The starting design is a 113-residue nanobody (VHH) modelled against a DUF2513 domain-containing protein. All structures and binding effects described here are predicted by computation; none has been measured.

Target sequence: MVFQPNEDYNKMVMLYIRDNLTYRSSGKPIIIKPRHIWSCNKNCDYLLICLTVEYLCIKGLLIRQRNDVSPKATNIIGISEIGFEYIDLIENSSIWDKVKTGFSVDKFLSFINTGLSIAEIITKLSL

Starting nanobody: EVQLVESGGGVVQPGGSLRLSCVASRINIRYSVMAWYRQTPGNQRDWLATINSNGKTDYADSVKGRFTVSRDNAKNTVYLQMNSLRPEDTALYYCRDLSRDYWGQGTLVTVSS

Modelled complex:
């Protein structure tokens, strides 16, 4: 079965990680797991959360501890710079009101991969 | 180039107060977890306080009740308010972006009679 990205899950997962990352006094990240996300979002599909986390790690928005684990075993340790730029975009209410229902992580990344600045991406999404 | 620049250090008498600032450039710290540390000569850097992106704070026992960390995301700045200072608070004070694992250069605080 081919996983189809769910943009509501993408947003929920990214915002949960942003809000819940914490660190030991040494500076080492405290691991977040898919089950932690699900425990605060019990109305959501747990397997879909696991697959969404894996998808966001593969796409480079989240940083995971190991690359060779199943989706349920993913250990999230951080958010990448691109992940922070995604969050900035989805939380800008003036931009969000202008973006059509076609917004997605894949569309965001396609603009980043062409070398566009965030300002240029905002302009293109605001058509 | 990313920079975290601490300021506000100086010489103060015991019982006095200082406010440290940490200004970030070339990164937006709005979503970062930020922390303050201090270091005395010959020792490792000691954690003092952490503030997460939504403003939630945590403190080391040695400074709880005397130090307050805060942030102003519009100014891309984190603060450490230090009250009731003691000679043992004399140290080089650093801010750190925990989310990016980046350190500032430090500002010196001296508490002496």
């Amino acid at each position: 079965m081919v996983f189809q990205p769910n943009e509501d899950y993408n947003k929920m997962v990214m915002l949960y990680i942003r809000d819940n990352l914490t660190y030991r006094s040494s500076g080492k990240p405290i691991i977040i797991k898919p089950r932690h996300i699900w425990s605060c979002n019990k109305n959501c599909d747990y397997l879909l959360i696991c697959l969404t986390v894996e998808y966001l790690c593969i796409k480079g928005l989240l940083i995971r501890q190991r690359n060779d684990v199943s989706p349920k075993a993913t250990n999230i340790i951080g958010i990448s710079e691109i992940g922070f730029e995604y969050i900035d975009l989805i939380e800008n209410s003036s931009i969000w009101d202008k973006v059509k229902t076609g917004f997605s992580v894949d569309k965001f990344l396609s603009f980043i991969n062409t070398g566009l600045s965030i300002a240029e991406i905002i302009t293109k999404l605001s058509l | 180039e990313v920079q975290l620049v601490e300021s506000g250090g100086g010489v103060v008498q015991p019982g006095g107060s200082l406010r440290l600032s940490c200004v970030a450039s070339r990164i937006n710290i709005r979503y970062s977890v930020m922390a303050w540390y201090r270091q005395t000569p010959g020792n490792q850097r000691d954690w003092l306080a952490t503030i997460n992106s939504n403003g939630k704070t945590d403190y080391a026992d040695s400074v709880k009740g005397r130090f307050t960390v805060s942030r102003d995301n519009a100014k891309n700045t984190v603060y450490l308010q230090m009250n009731s200072l003691r000679p043992e608070d004399t140290a080089l004070y650093y801010c750190r972006d925990l989310s990016r694992d980046y350190w500032g250069q430090g500002t010196l605080v001296t508490v002496s009679s």

Residues are numbered sequentially along each chain, not by an antibody scheme. The nanobody sits across a loop and a helical surface of the target. On the loop, binder Val33 (CDR1) and Leu98 (CDR3) pack against target Tyr23. Binder Tyr37 and Trp47, both in the framework, meet target Ser25, the first through a hydrogen bond to its backbone. Binder Arg96 (CDR3) hydrogen-bonds to the backbone of target Ser26.

On the helical surface, binder Tyr31 (CDR1) lies against target Arg18, Phe84, Ile87 and Asp88 and hydrogen-bonds to Asp88 and Glu91. Binder Arg100 (CDR3) forms a salt bridge with target Glu81. Each mutant is made from the running best, initially this design, and compared with it.

Problem: What does p.Asn28Thr + p.Ser99Tyr, in CDR1 and CDR3, do to the nanobody?

Solution: The modelled interaction gets weaker. Binder Asn28 only grazes target Asp88, and binder Ser99 only grazes target Tyr23 and Phe84. The mutant cannot be placed with confidence, and this pair alone cannot show which mutation is responsible.

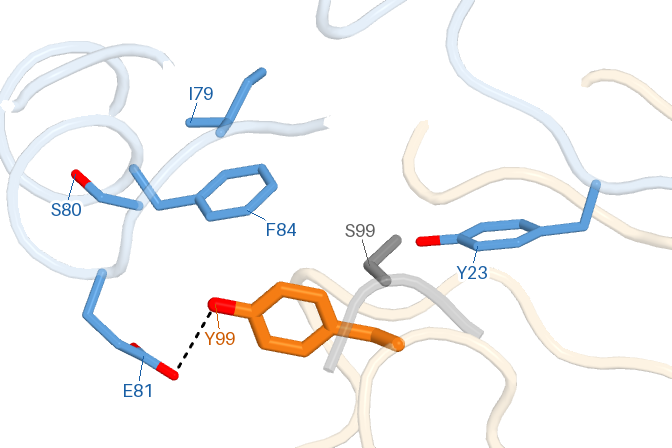
The p.Ser99Tyr site near target Tyr23, Glu81 and Phe84, with the old side chain gray, the new one orange and target residues blue. The close-ups each come from a single predicted structure, whose polar contacts are dashed; the description keeps to bonds found in a majority of the models.

Problem: What follows from p.Leu98Gly in CDR3?

Solution: The result is a weaker modelled interaction, with no reliable pose. Glycine removes the side chain that packs on target Tyr23 and makes the backbone more flexible; either change could be costly.

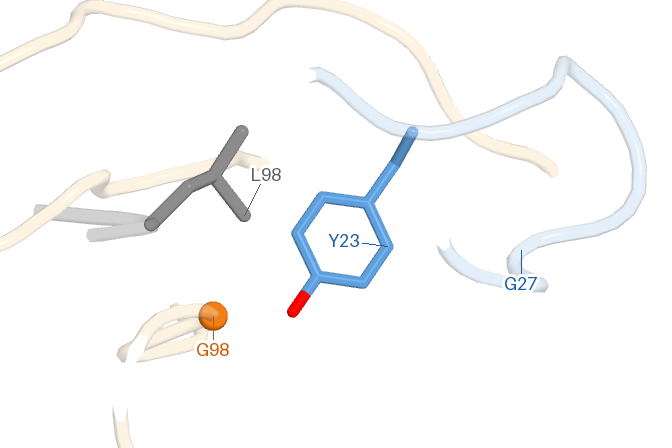
The p.Leu98Gly site with target Tyr23 and Gly27.

Problem: How does p.Ser99Tyr fare on its own?

Solution: It weakens the modelled interaction and leaves the pose uncertain, so the Asn28 mutation is not needed to produce a loss. A large aromatic ring may fit poorly where serine just brushes target Tyr23 and Phe84.

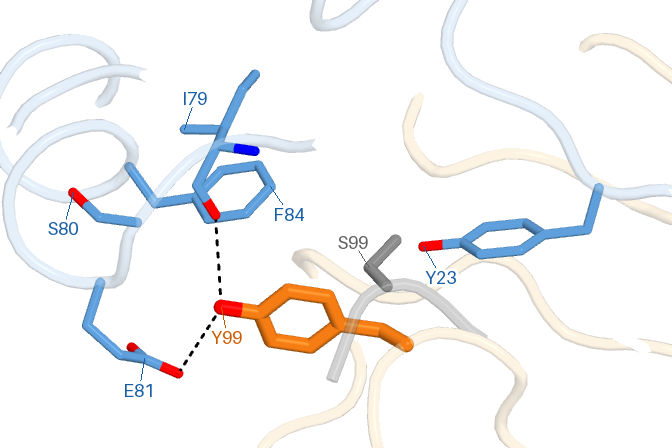
The p.Ser99Tyr site with target Tyr23, Glu81 and Phe84.

Problem: What is the effect of p.Arg100His in CDR3?

Solution: The modelled interaction stays about the same. The salt bridge to target Glu81 gives way to histidine packing on target Phe84, and one contact may offset the other. The running best keeps arginine.

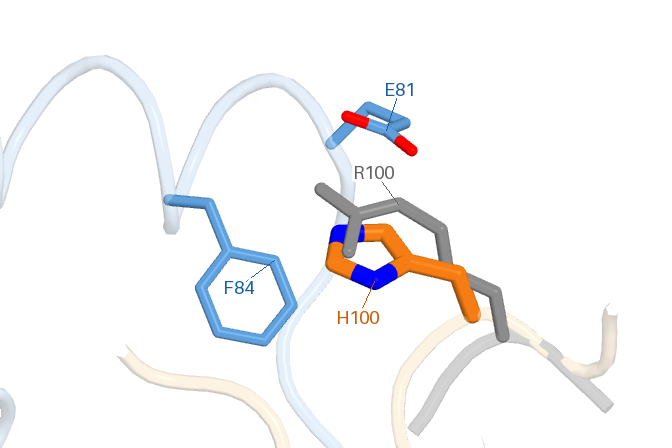
The p.Arg100His site beside target Glu81 and Phe84.

Problem: How does the design respond to p.Val33Leu in CDR1?

Solution: The modelled interaction gets much weaker, and no dependable pose emerges. Valine packs on target Tyr23. Leucine is also hydrophobic but reaches farther, which suggests that space here is tight.

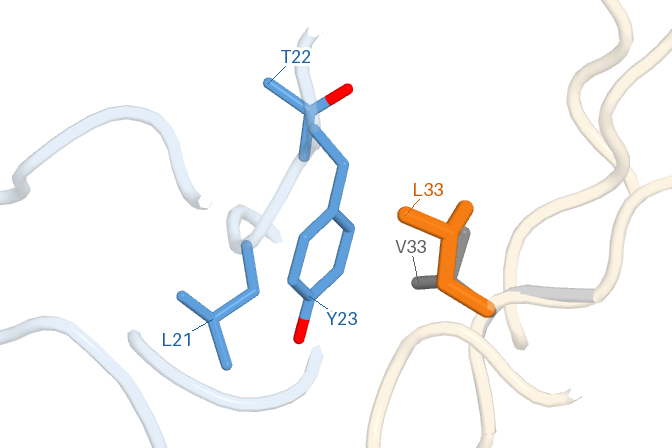
The p.Val33Leu mutant laid onto the earlier design's pose, with target Leu21, Thr22 and Tyr23.

Problem: What happens with p.Tyr31Leu + p.Arg100Lys, in CDR1 and CDR3?

Solution: Together they greatly weaken the modelled interaction, leaving no trustworthy placement. Leucine cannot make tyrosine's hydrogen bonds to target Asp88 and Glu91. Lysine keeps the charge that pairs with target Glu81, but changes its reach and shape. Their separate effects are unknown.

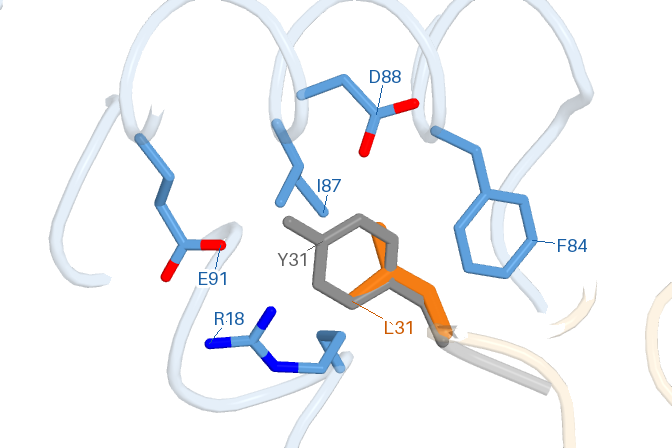
The p.Tyr31Leu site among target Arg18, Phe84, Ile87, Asp88 and Glu91.

Problem: What does p.Ser99Pro do in CDR3?

Solution: The modelled interaction gets stronger. Where serine hardly reaches target Tyr23, proline packs against it. Its compact ring probably supplies nonpolar surface without tyrosine's bulk, and may also stiffen the loop. This mutant becomes the running best.

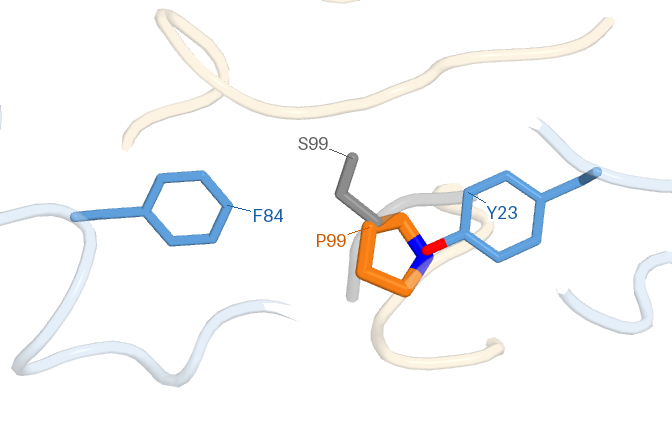
The p.Ser99Pro site with target Tyr23 and Phe84.

Problem: What comes of p.Asn52Asp in CDR2?

Solution: A much weaker modelled interaction follows, without a credible pose. Asparagine makes only glancing contact with target Asp19 and Leu21. Aspartate is nearly the same size but negatively charged, so repulsion from Asp19 is a plausible cause.

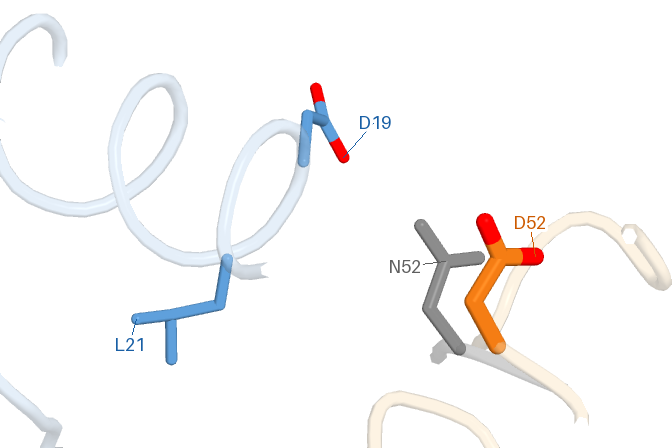
The p.Asn52Asp site near target Asp19 and Leu21.

Problem: How does p.Leu98Phe compare with the running best?

Solution: Its modelled interaction is weaker. Phenylalanine keeps the packing on target Tyr23 and also reaches target Gly27. The contacts do not explain the loss, but they show that touching more of the target need not help.

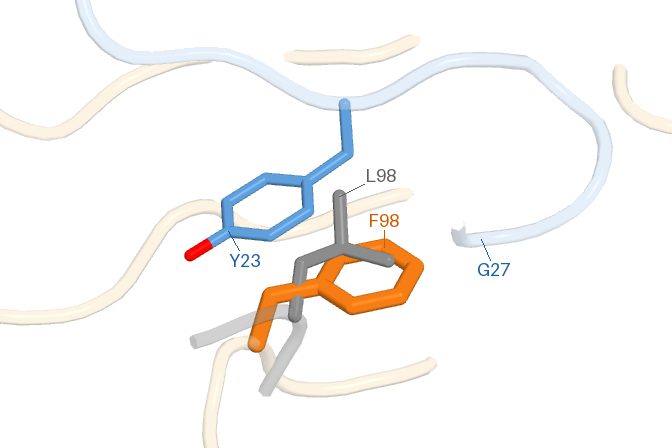
The p.Leu98Phe site with target Tyr23 and Gly27.

Problem: What about p.Leu98Val at the same position?

Solution: The modelled interaction gets much weaker, and the placement becomes unclear. Valine is shorter and branches next to the backbone, so it may not reproduce leucine's fit against target Tyr23.

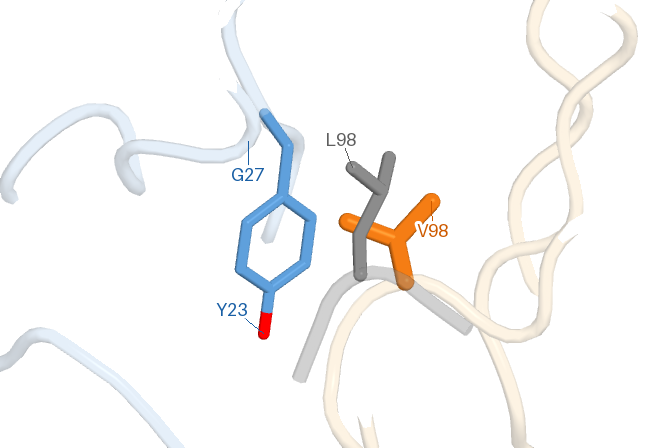
The p.Leu98Val site with target Tyr23 and Gly27.

Problem: What does p.Ser32Arg bring to CDR1?

Solution: It makes the modelled interaction far weaker. Serine has no consistent contact with the target, and the mutant has no reliable pose, so contacts offer no explanation. A long, charged side chain might disturb the neighbouring binder residues Tyr31 and Val33.

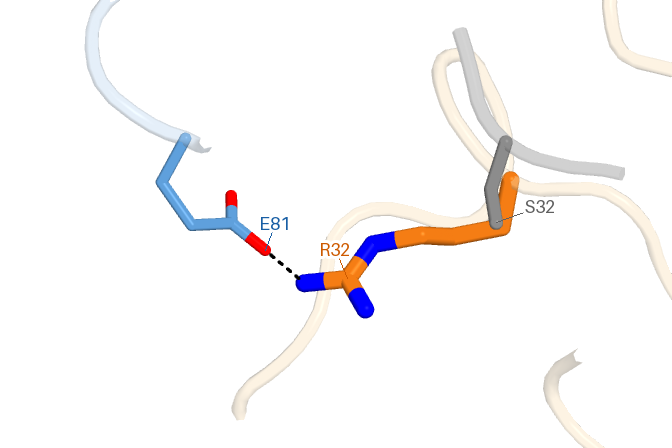
The p.Ser32Arg site with target Glu81.

Problem: How does p.Leu98Gly behave now that binder Pro99 is next to it?

Solution: The modelled interaction weakens sharply, and again the pose is unresolved. Proline evidently does not make up for losing the leucine that rests on target Tyr23.

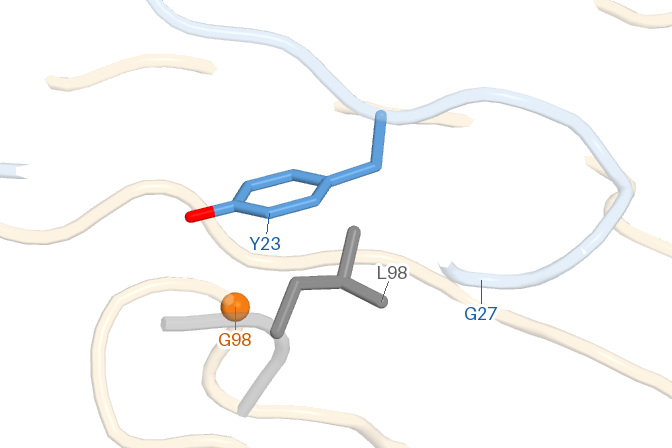
The p.Leu98Gly site with target Tyr23 and Gly27.

Problem: What is the outcome of p.Tyr31Asn in CDR1?

Solution: This mutation strengthens the modelled interaction. In the running best, tyrosine packs on target Phe84 and Asp88 and hydrogen-bonds to Asp88. Asparagine hydrogen-bonds to both target Arg18 and Asp88 while packing on Arg18 and Phe84. Its amide can both accept and donate hydrogen bonds, which plausibly suits these oppositely charged partners. Binder Pro99 and Arg100 also gain packing on target Phe84, perhaps because the smaller side chain leaves room. Asn31 joins Pro99 in the running best.

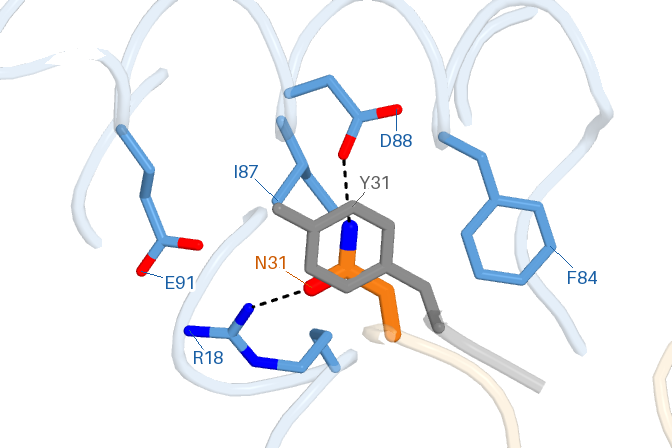
The p.Tyr31Asn site among target Arg18, Phe84, Ile87, Asp88 and Glu91.

Problem: How does p.Asn52Tyr + p.Thr57Ile, both in CDR2, turn out?

Solution: The modelled interaction gets stronger. Binder Asn52 only skims target Leu21 and Thr22, whereas Tyr52 packs on Thr22 and hydrogen-bonds to the backbone of target Tyr23. Binder position 57 has no steady target contact before or after, and binder Ser53 loses a hydrogen bond to the backbone of target Arg18. Tyrosine's longer reach is a likely contributor, but neither mutation is tested alone. Both are carried into the running best.

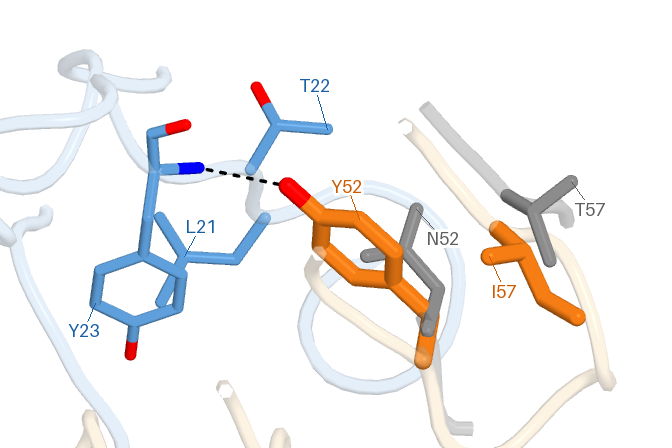
The p.Asn52Tyr + p.Thr57Ile mutant with target Leu21, Thr22 and Tyr23.

Problem: What changes with p.Asn31Ile in CDR1?

Solution: The modelled interaction becomes weaker. Isoleucine packs on target Glu81 and Phe84 but cannot keep the hydrogen bonds to target Arg18 and Asp88. Binder Ser53 gains packing on Phe84, while binder Pro99 and Arg100 lose theirs, and the salt bridge from binder Arg30 to target Glu91 disappears. The polar side chain seems to hold this wider arrangement in place.

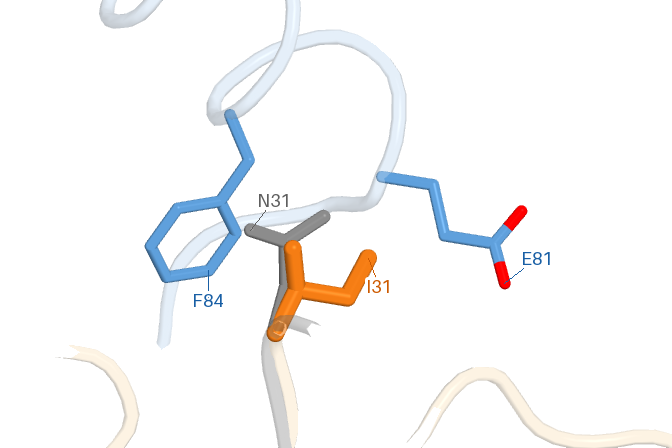
The p.Asn31Ile site, with the old binder laid onto the new pose, beside target Glu81 and Phe84.

Problem: What does p.Leu98Tyr do in CDR3?

Solution: It yields a far weaker modelled interaction and no convincing pose. Tyrosine adds bulk and a polar hydroxyl where leucine packs on target Tyr23. Along with the phenylalanine result, this suggests that aromatic rings fit poorly here.

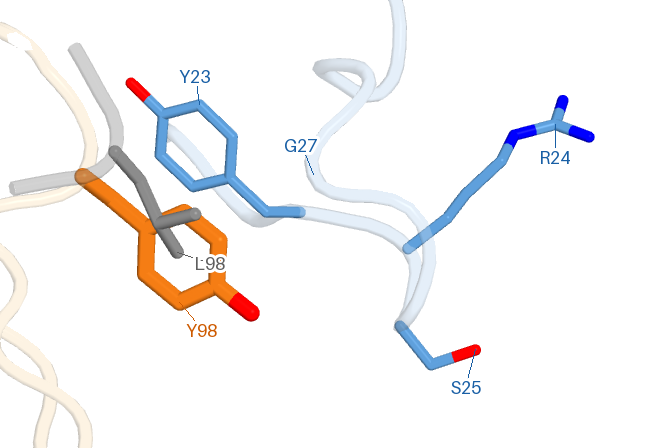
The p.Leu98Tyr site with target Tyr23, Arg24, Ser25 and Gly27.

Problem: How does p.Val33Ile fare in CDR1?

Solution: The modelled interaction gets much weaker. Isoleucine still packs on target Tyr23, but binder Asn31 loses its packing on target Arg18. That modest change does not fully explain so large a drop. As with leucine, one extra carbon may be more than the site can hold.

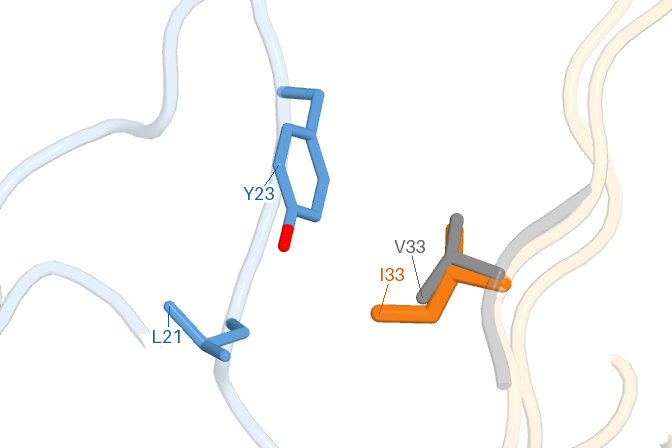
The p.Val33Ile site with target Leu21 and Tyr23.

Problem: What results from p.Pro99Asp in CDR3?

Solution: The modelled interaction is greatly weakened, and the mutant cannot be reliably positioned. In the running best, proline packs on target Phe84. Aspartate probably puts a charge against that nonpolar surface, and it also removes proline's restraint on the backbone.

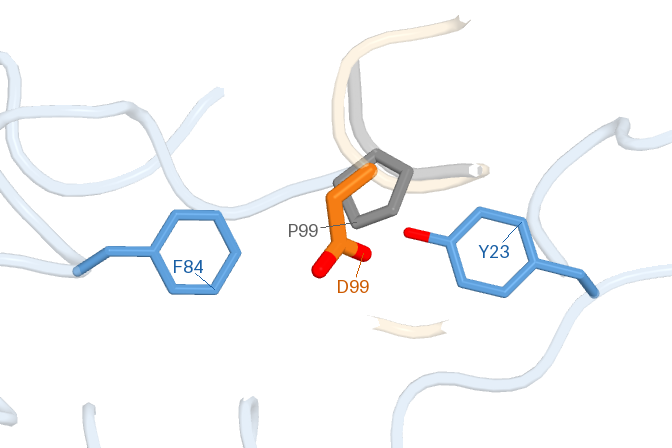
The p.Pro99Asp mutant laid onto the earlier design's pose, with target Tyr23 and Phe84.

Problem: What does p.Leu98Val do with binder Asn31, Tyr52 and Ile57 in place?

Solution: Once more the modelled interaction gets much weaker. This time there is a pose, in which valine packs on target Tyr23, as leucine does, and also on Gly27. These contacts do not account for the loss; leucine's particular shape may be what matters.

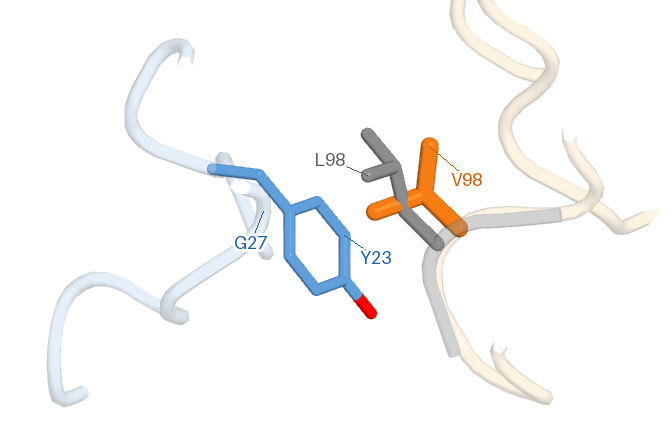
The p.Leu98Val site with target Tyr23 and Gly27.

The overall best design carries p.Tyr31Asn + p.Asn52Tyr + p.Thr57Ile + p.Ser99Pro. Its modelled interaction is much stronger than that of the starting design, and its interface is predicted with confidence.

Final nanobody: EVQLVESGGGVVQPGGSLRLSCVASRINIRNSVMAWYRQTPGNQRDWLATIYSNGKIDYADSVKGRFTVSRDNAKNTVYLQMNSLRPEDTALYYCRDLPRDYWGQGTLVTVSS

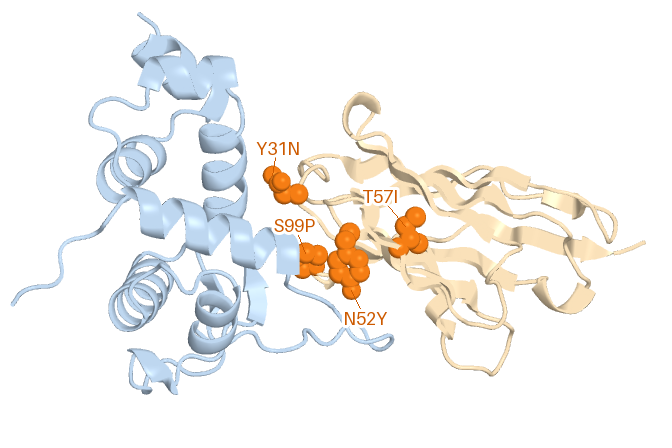
The whole final complex, with the target pale blue, the binder pale orange and the side chains that differ from the start as orange spheres.

On the target's loop, the predictions favor closely fitted hydrophobic side chains around Tyr23: valine at binder position 33 and leucine at 98. Binder Tyr52 adds packing on target Thr22 and a hydrogen bond to the Tyr23 backbone, though it is tested only together with Ile57. Binder Tyr37, Trp47 and Arg96 engage target Ser25 and Ser26, but their importance is untested.

On the helical surface, the predictions favor a small polar side chain at binder position 31, where asparagine links target Arg18 and Asp88, and a compact proline at 99 against target Phe84. Binder Arg30 and Arg100 pair with target Glu91 and Glu81, although histidine at 100 does about as well in the starting design.

The predictions argue against enlarging binder Val33, replacing Leu98 with smaller or aromatic residues, or putting an aliphatic side chain at 31. They also disfavor arginine at 32, aspartate at 52, and aspartate or tyrosine at 99.